A binder for this site on the lasso peptide biosynthesis PqqD family chaperone from Oscillatoriales has a mixed chemical problem to solve. Hydrophobic side chains lie among acidic ones, across a surface made of helices, loops and strands with exposed backbone. All structures and binding outcomes here are computed predictions, and none has been measured.

The target sequence: MITQQSVVTIAPDRLASELEGEMVVLDLKSGAYYGLNEVGTDIWKAIEEPKSVSEVIEIVVTKYDVEKEQCKQDTIALLQELEATGLIEVKDAAMA

The starting antibody Fv: VH: EVKLEESGGGLVQPGGSLKLSCAASGFTIGLYSMSWVRQTPDKRLELVAATFGGGSKTYYPDSVKGRFTISRDRAKNTLYLQMSSLKSEDTAMYYCTRESVIGPYNFAYWGQGTLVTVSA VL: DIVMTQSQKFMSTSVGDRVTVTCKASQNVGNKLAWYQQKPGQSPKGLIYSASNRASGVPDRFIGSGSGTDFTLTISNVQSGDLAEYFCQQSSSLPWTFGAGTKLELK

Predicted structure:
């Protein structure tokens, strides 16, 4: 379950290269290629260092000039898709 | 859940105008490229307008350029296709589409379509 | 414009068979090729993107292959639900264009 406090990172064993604004990600274990659209590419580049979901939302809001509450749902859904495909890992914020 | 619901189709005479609407839910229309694709009675598919995410760039093939205008209303989360100077060749089912974020094959999500019939 | 040619308009098959649908582009499109399925009375549905990657929820028996100008969609172990029309589409250059479709029918 992804919350705004969750931390996202790129999954291990992925190679990525940007070609003409599209991020192309190779999964080294499966050999599968994934292309990312413009917003997916921006998010991928942002999480090359681990970031909270709230930080990712701010990056998308700033670049796309969209209302923040609408953008939260889109960003979470997008991150869920990346996680389900195995391209990112999502960790809860610290638990005591 | 992504949903696209087209409306505004109908019967018009040659030279007439129609405005198609596509109500989007489950996503913010400004984040994604969206398009109108039509399917003519012989089942052929044709892109008729595109608007690209992150900006206001648009594209129209020569067959409709100058006659069709794609636009969006971010407040209503709705995509539009304004059609004018309609011809019998424009008779088709018109689909609203959105790209995928992963594997952008350009037409990942499709609405049910709205029928436009141009007939004397 | 890039012309996408699907040379077979109709293909007859039986449940359990293996069929191959072909698509040729008039110019090199790299791997920017998608396949769509359309069942009667329904909207098109994305099957394959980037020539060989299945869209979410698409069974493994749908296999896309090819690059450049020559592409195939292979359906193994054909099911009755696979009887539909199949379209290829290039996204290499605008306008993005579709093949004319191949309708898969029961013998």
């Amino acid at each position: 379950m992804i919350t705004q406090q969750s931390v996202v990172t790129i999954a291990p064993d992925r190679l990525a290269s940007e070609l003409e604004g599209e991020m192309v990600v190779l999964d080294l274990k499966s050999g599968a290629y994934y292309g990312l659209n413009e917003v997916g590419t921006d998010i991928w580049k942002a999480i090359e260092e681990p970031k909270s979901v709230s930080e990712v939302i701010e990056i998308v809001v700033t670049k796309y000039d969209v209302e923040k509450e609408q953008c939260k749902q889109d960003t979470i859904a997008l991150l869920q898709e990346l996680e389900a495909t195995g391209l990112i890992e999502v960790k809860d914020a610290a638990m005591a | 859940e992504v949903k696209l619901e087209e409306s505004g189709g109908g019967l018009v005479q040659p030279g007439g105008s129609l405005k198609l609407s596509c109500a989007a839910s489950g996503f913010t229309i400004g984040l994604y490229s969206m398009s109108w694709v039509r399917q003519t009675p012989d089942k052929r598919l044709e892109l008729v307008a595109a608007t690209f995410g992150g900006g206001s760039k648009t594209y129209y093939p020569d067959s409709v350029k100058g006659r069709f205008t794609i636009s969006r209303d971010r407040a209503k989360n709705t995509l539009y296709l304004q059609m004018s100077s309609l011809k019998s060749e424009d008779t088709a089912m018109y689909y609203c589409t959105r790209e995928s974020v992963i594997g952008p094959y350009n037409f990942a999500y499709w609405g049910q379509g709205t029928l436009v019939t141009v007939s004397a | 414009d890039i012309v996408m040619t699907q040379s077979q308009k109709f293909m007859s098959t039986s449940v359990g068979d293996r069929v191959t649908v072909t698509c040729k582009a008039s110019q090199n499109v790299g791997n920017k090729l998608a396949w769509y399925q359309q069942k009667p009375g329904q909207s098109p549905k994305g099957l394959i993107y980037s020539a060989s990657n299945r869209a979410s929820g698409v069974p493994d028996r749908f296999i896309g292959s090819g690059s450049g100008t020559d592409f195939t969609l292979t359906i193994s172990n054909v099911q009755s639900g696979d009887l539909a029309e199949y379209f290829c589409q290039q996204s290499s250059s605008l306008p993005w264009t579709f093949g004319a479709g191949t309708k898969l029918e029961l013998k």

Numbering is sequential along each chain. H: and L: mark the antibody's heavy and light chains, and target residues have no prefix.

At the start, H:T28 and H:L31 of CDR-H1 lie against V66 and D74. CDR-H3 hydrogen-bonds to the backbone of G35 and N37, while H:V101 and H:I102 reach the helix bearing L78 and L82. L:K32 forms a salt bridge with E22. Each variant is compared with the baseline, the best design up to that point.

The first variant pairs H:G53P with H:G54K in CDR-H2 and is a better predicted binder, so it becomes the baseline. The glycines only graze E38 and Y64. Proline now rests against both, while lysine lies along Y64 and forms a salt bridge with D42, despite the like charge of K63 nearby. Added surface and charge pairing could both contribute.

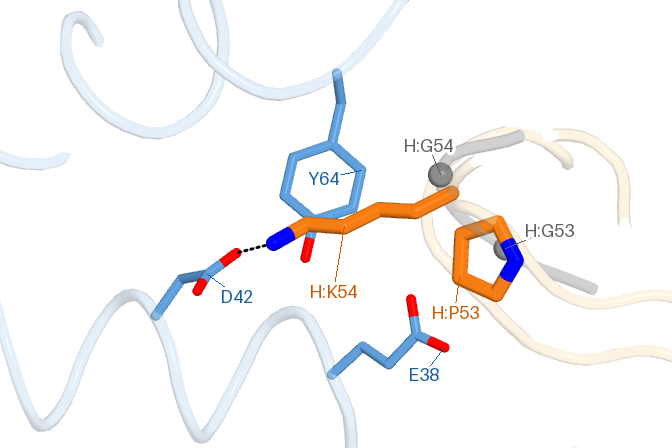
H:G53P and H:G54K near E38, D42 and Y64, with old side chains gray, new ones orange and target residues blue. The close-ups each come from a single predicted structure, whose polar contacts are dashed; the discussion ignores those that don't recur across predictions.

H:K54I gives a poorer predicted binder. Isoleucine touches E38, K63 and Y64 but cannot pair with D42. On this acidic helix, the positive charge appears to be worth more than hydrophobic contact, and the lysine stays.

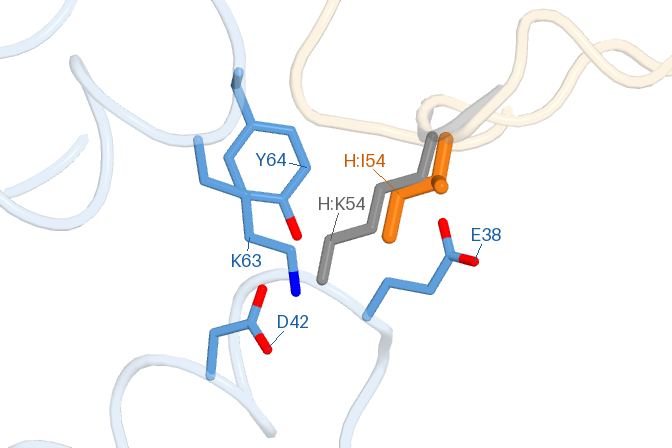
H:K54I beside E38, D42, K63 and Y64.

With H:L31K in CDR-H1, the design is a much poorer predicted binder. The leucine sits among V60, Y64, V66 and D74. The lysine variant cannot be placed reliably, so its contacts are unknown, but burying a charge in this largely nonpolar patch is a plausible cost.

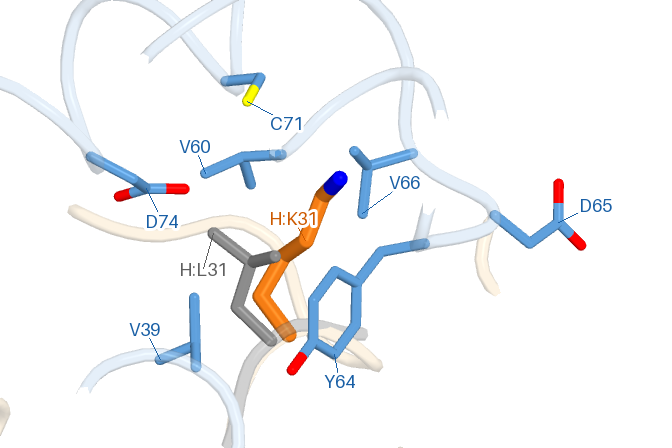
H:L31K laid onto the baseline's pose, among V39, V60, Y64, V66 and D74.

Combining H:S100K in CDR-H3 with L:N31W in CDR-L1 makes a better predicted binder, and both edits are kept. Lysine, like serine, scarcely reaches N37 and E81. Tryptophan trades a hydrogen bond to the Y33 backbone for broader coverage of the strand residues V24, Y33 and Y34, while H:P104 loses contacts. The indole is the more visible change, but the gain cannot be assigned to either edit.

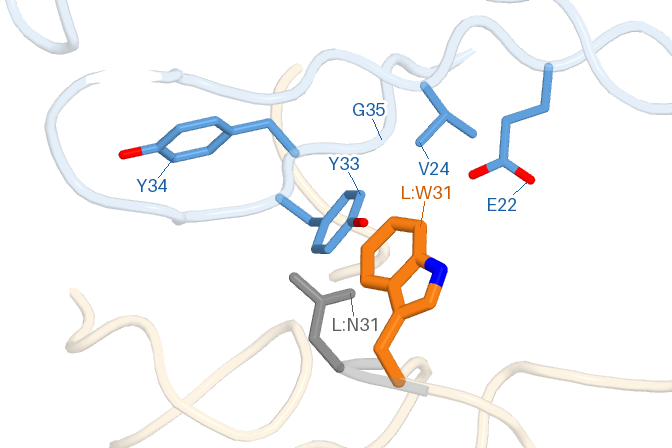
L:N31W over V24, Y33 and Y34.

The variant with H:T28V and H:P53W is a much poorer predicted binder. Valine preserves the threonine's contacts with V66, Q70 and D74. Tryptophan adds contact with K63 and a backbone hydrogen bond to E38, but H:K54 loses its hold on E38, and H:L31 leaves V66. The large ring may displace its neighbors, though a cost from valine is not excluded.

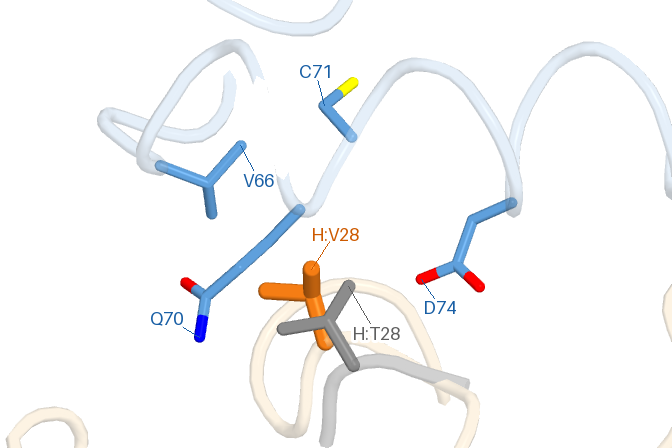
H:T28V near V66, Q70 and D74.

H:T28S alone yields a better predicted binder and joins the baseline. Serine gives up Q70, retains V66 and the backbone hydrogen bond to D74, and adds a side-chain bond to D74 that threonine lacks in the preceding baseline. Without the methyl group, the hydroxyl may approach the carboxylate more easily.

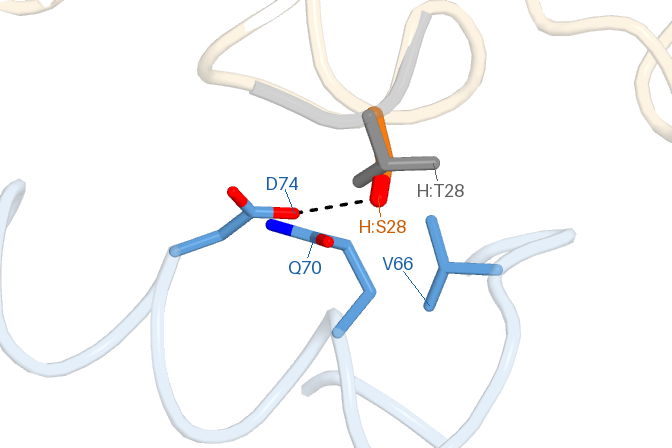
H:T28S with V66, Q70 and D74.

Together, H:L31A and H:Y32L in CDR-H1 produce a much poorer predicted binder. Alanine hardly reaches V39, Y64 and V66, against which the leucine fits, and H:32 is peripheral with either side chain. An underfilled hydrophobic patch is the likelier cause, and a new salt bridge from H:K54 to E38 does not compensate.

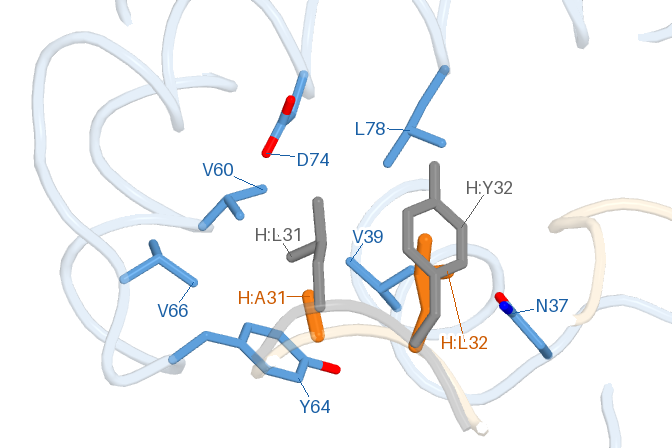
H:L31A and H:Y32L facing N37, V39, Y64, V66 and L78.

In CDR-H3, H:V101G makes a much poorer predicted binder. The backbone hydrogen bond with N37 survives, but side-chain contact with N37, L78 and E81 goes, as does the H:S28 side-chain bond to D74. Valine probably both fills this space and restrains a loop that glycine leaves flexible.

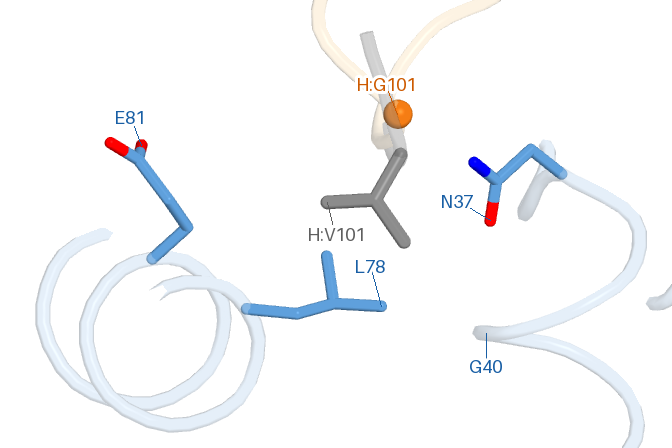
H:V101G next to N37, L78 and E81.

Pairing H:S28Y with H:G103W in CDR-H3 gives a poorer predicted binder. Tyrosine spreads over V66, Q70 and D74 but lacks serine's side-chain hydrogen bond. Tryptophan loses the glycine's backbone bond with G35, and H:I102 comes away from L82 and L87. Either bulky residue could be responsible.

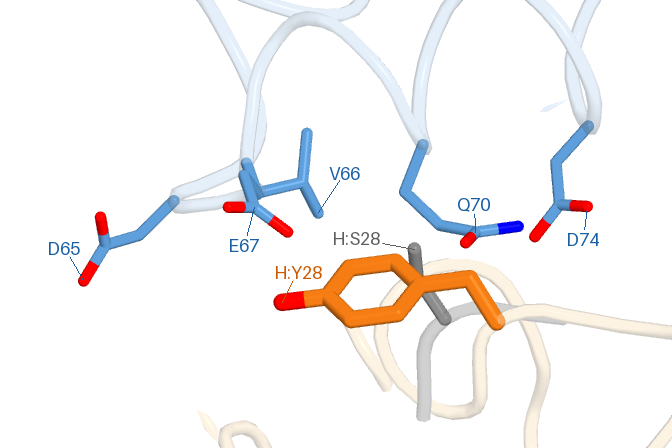
H:S28Y alongside V66, Q70 and D74.

The H:S28K variant is a much poorer predicted binder. Although D74 is close, no salt bridge forms. Lysine keeps the backbone bond and touches Q70, losing both V66 and the side-chain bond to D74. The position seems to suit a short hydrogen-bond donor more than a long cation.

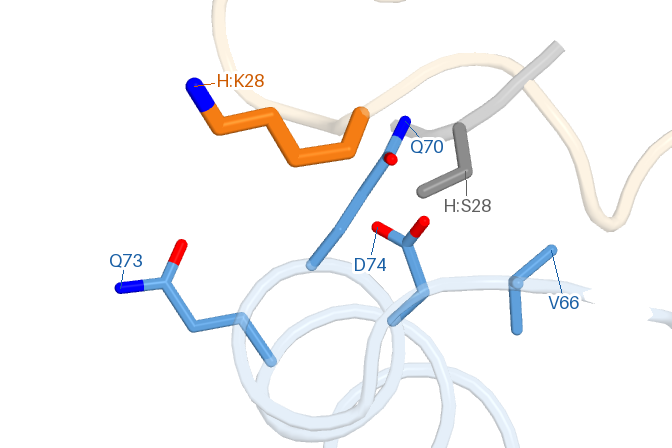
H:S28K near V66, Q70, Q73 and D74.

At the base of CDR-H3, H:R98L results in a poorer predicted binder. Arginine only brushes E81, leucine makes no consistent target contact, and H:K54 loses its backbone bond to E38. The direct contacts explain little here. Arginine may support the loop or offer longer-range attraction to the acidic surface.

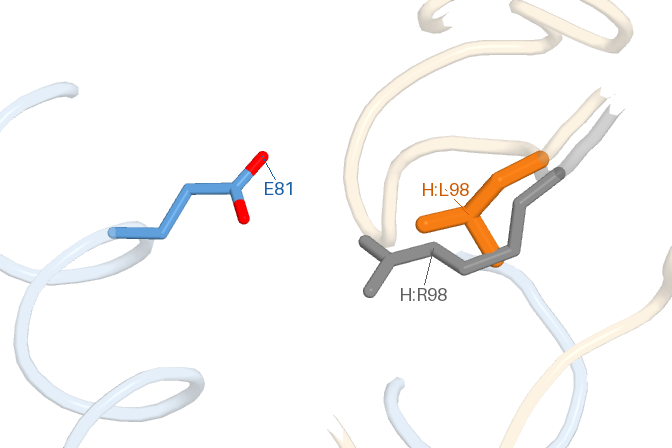
H:R98L and the target's E81.

L:W31P leaves predicted binding about the same, and the baseline keeps tryptophan. Proline holds on to Y33 but gives up V24 and Y34, which suggests that broad aromatic coverage of these strands is dispensable.

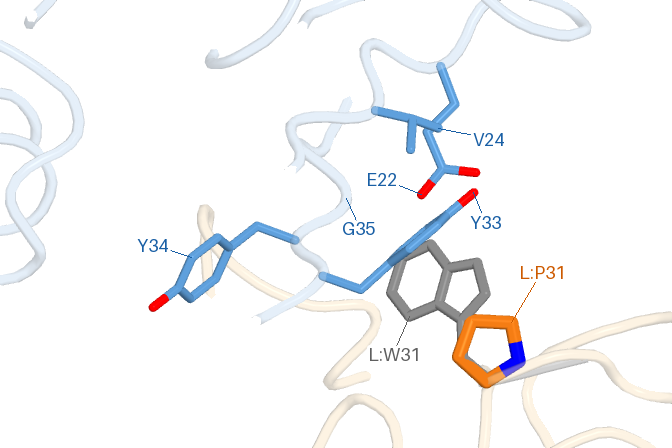
L:W31P over V24, Y33 and Y34.

With H:L31I, the design is a comparable predicted binder, so leucine remains. Isoleucine maintains contact with Y64, V66 and D74, losing only V39. The patch apparently accepts different branching when size and hydrophobicity are preserved.

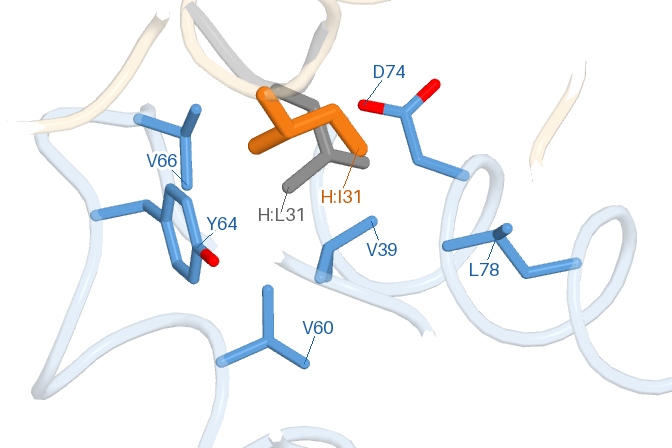
H:L31I among V39, Y64, V66 and D74.

H:L31P together with H:I102L makes a much poorer predicted binder. Leucine at H:102 meets the same Y34, L82, T85 and L87 as isoleucine. Proline stays on the hydrophobic patch but loses D74. Elsewhere, the framework residue H:R74 loses its salt bridge to D65, and H:V101 leaves E81. Proline may distort CDR-H1, though neither edit is tested alone.

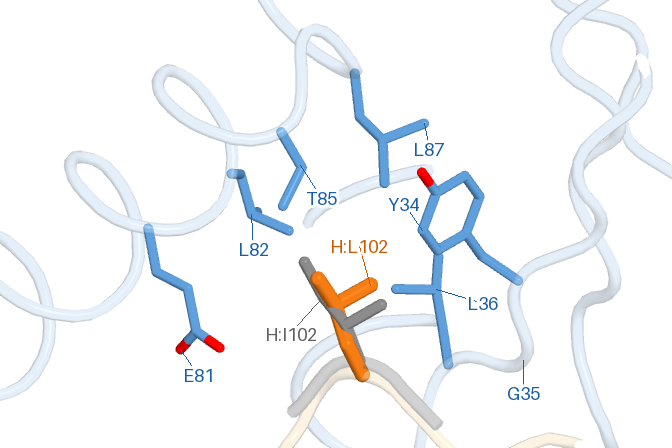
H:I102L against Y34, L82, T85 and L87.

The H:G103A variant is about as good a predicted binder as the baseline and is not adopted. The backbone bond with G35 disappears, and H:I102 loses Y34, L82 and L87. Meanwhile H:K100 gains contact with E81, H:V101 with L82, and H:P104 with G35. The loop seems to settle into an alternative fit of similar value.

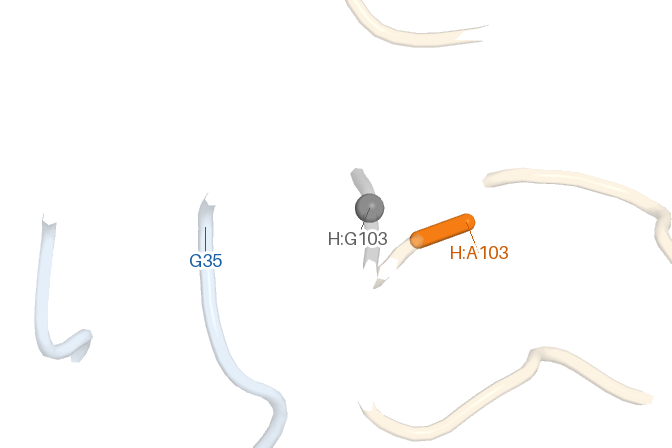
H:G103A beside G35.

Combining H:S28T and H:Y32I gives a poorer predicted binder. Threonine here keeps serine's hydrogen bonds to D74 and adds Q70, isoleucine remains at the margin like the tyrosine, and H:P53 loses E38. These contacts offer no clear explanation, although the result agrees with the earlier preference for serine.

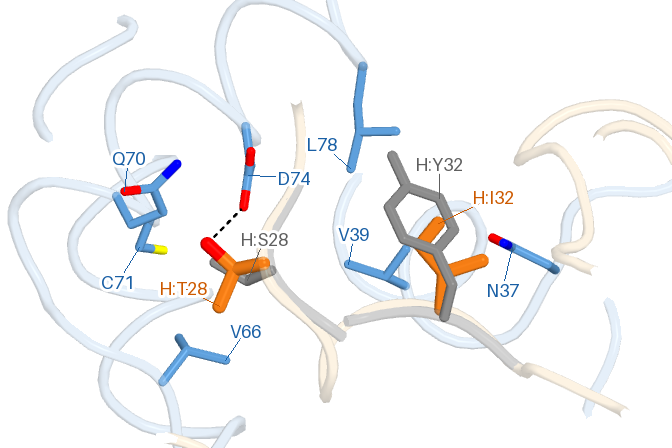
H:S28T and H:Y32I near N37, V39, V66, Q70 and D74.

The best design overall carries H:T28S, H:G53P, H:G54K, H:S100K and L:N31W. It is a much better predicted binder than the start, with a confidently modelled interface.

Its sequence: VH: EVKLEESGGGLVQPGGSLKLSCAASGFSIGLYSMSWVRQTPDKRLELVAATFPKGSKTYYPDSVKGRFTISRDRAKNTLYLQMSSLKSEDTAMYYCTREKVIGPYNFAYWGQGTLVTVSA VL: DIVMTQSQKFMSTSVGDRVTVTCKASQNVGWKLAWYQQKPGQSPKGLIYSASNRASGVPDRFIGSGSGTDFTLTISNVQSGDLAEYFCQQSSSLPWTFGAGTKLELK

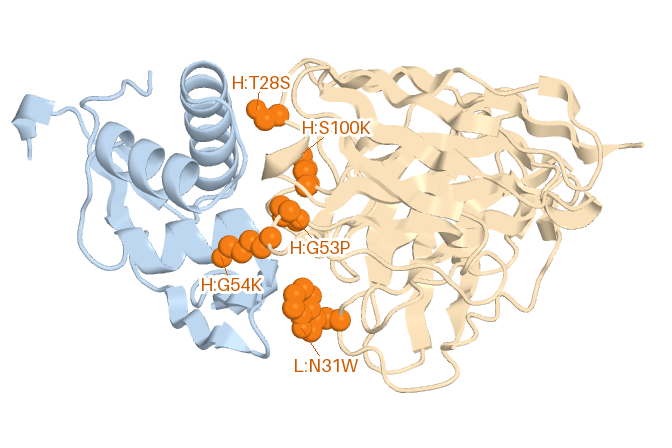
The final complex, with the target pale blue, the binder pale orange and side chains that differ from the start as orange spheres.

For this target, the predictions favor medium-sized hydrophobic side chains on the nonpolar patches, with well-placed polar partners for the surrounding acids. The clearest preferences are leucine or isoleucine at H:31 against Y64 and V66, valine at H:101 against N37 and L78, serine at H:28 bonding to D74, and lysine at H:54 pairing with D42.

The modelled interface also draws on H:P53 against E38 and Y64, H:I102 between Y34 and L82, and H:E99 bonding to N37, along with salt bridges from H:R74 to D65 and L:K32 to E22, though none of these is tested alone. There is some latitude at L:31, which takes tryptophan or proline, and at H:103, which takes glycine or alanine.

The predictions argue against lysine at H:28 or H:31, removing the H:101 side chain, and exchanging the positive charges at H:54 or H:98 for aliphatic groups. With less certainty, because the edits come in pairs, they also disfavor alanine or proline at H:31 and large aromatics at H:28, H:53 and H:103.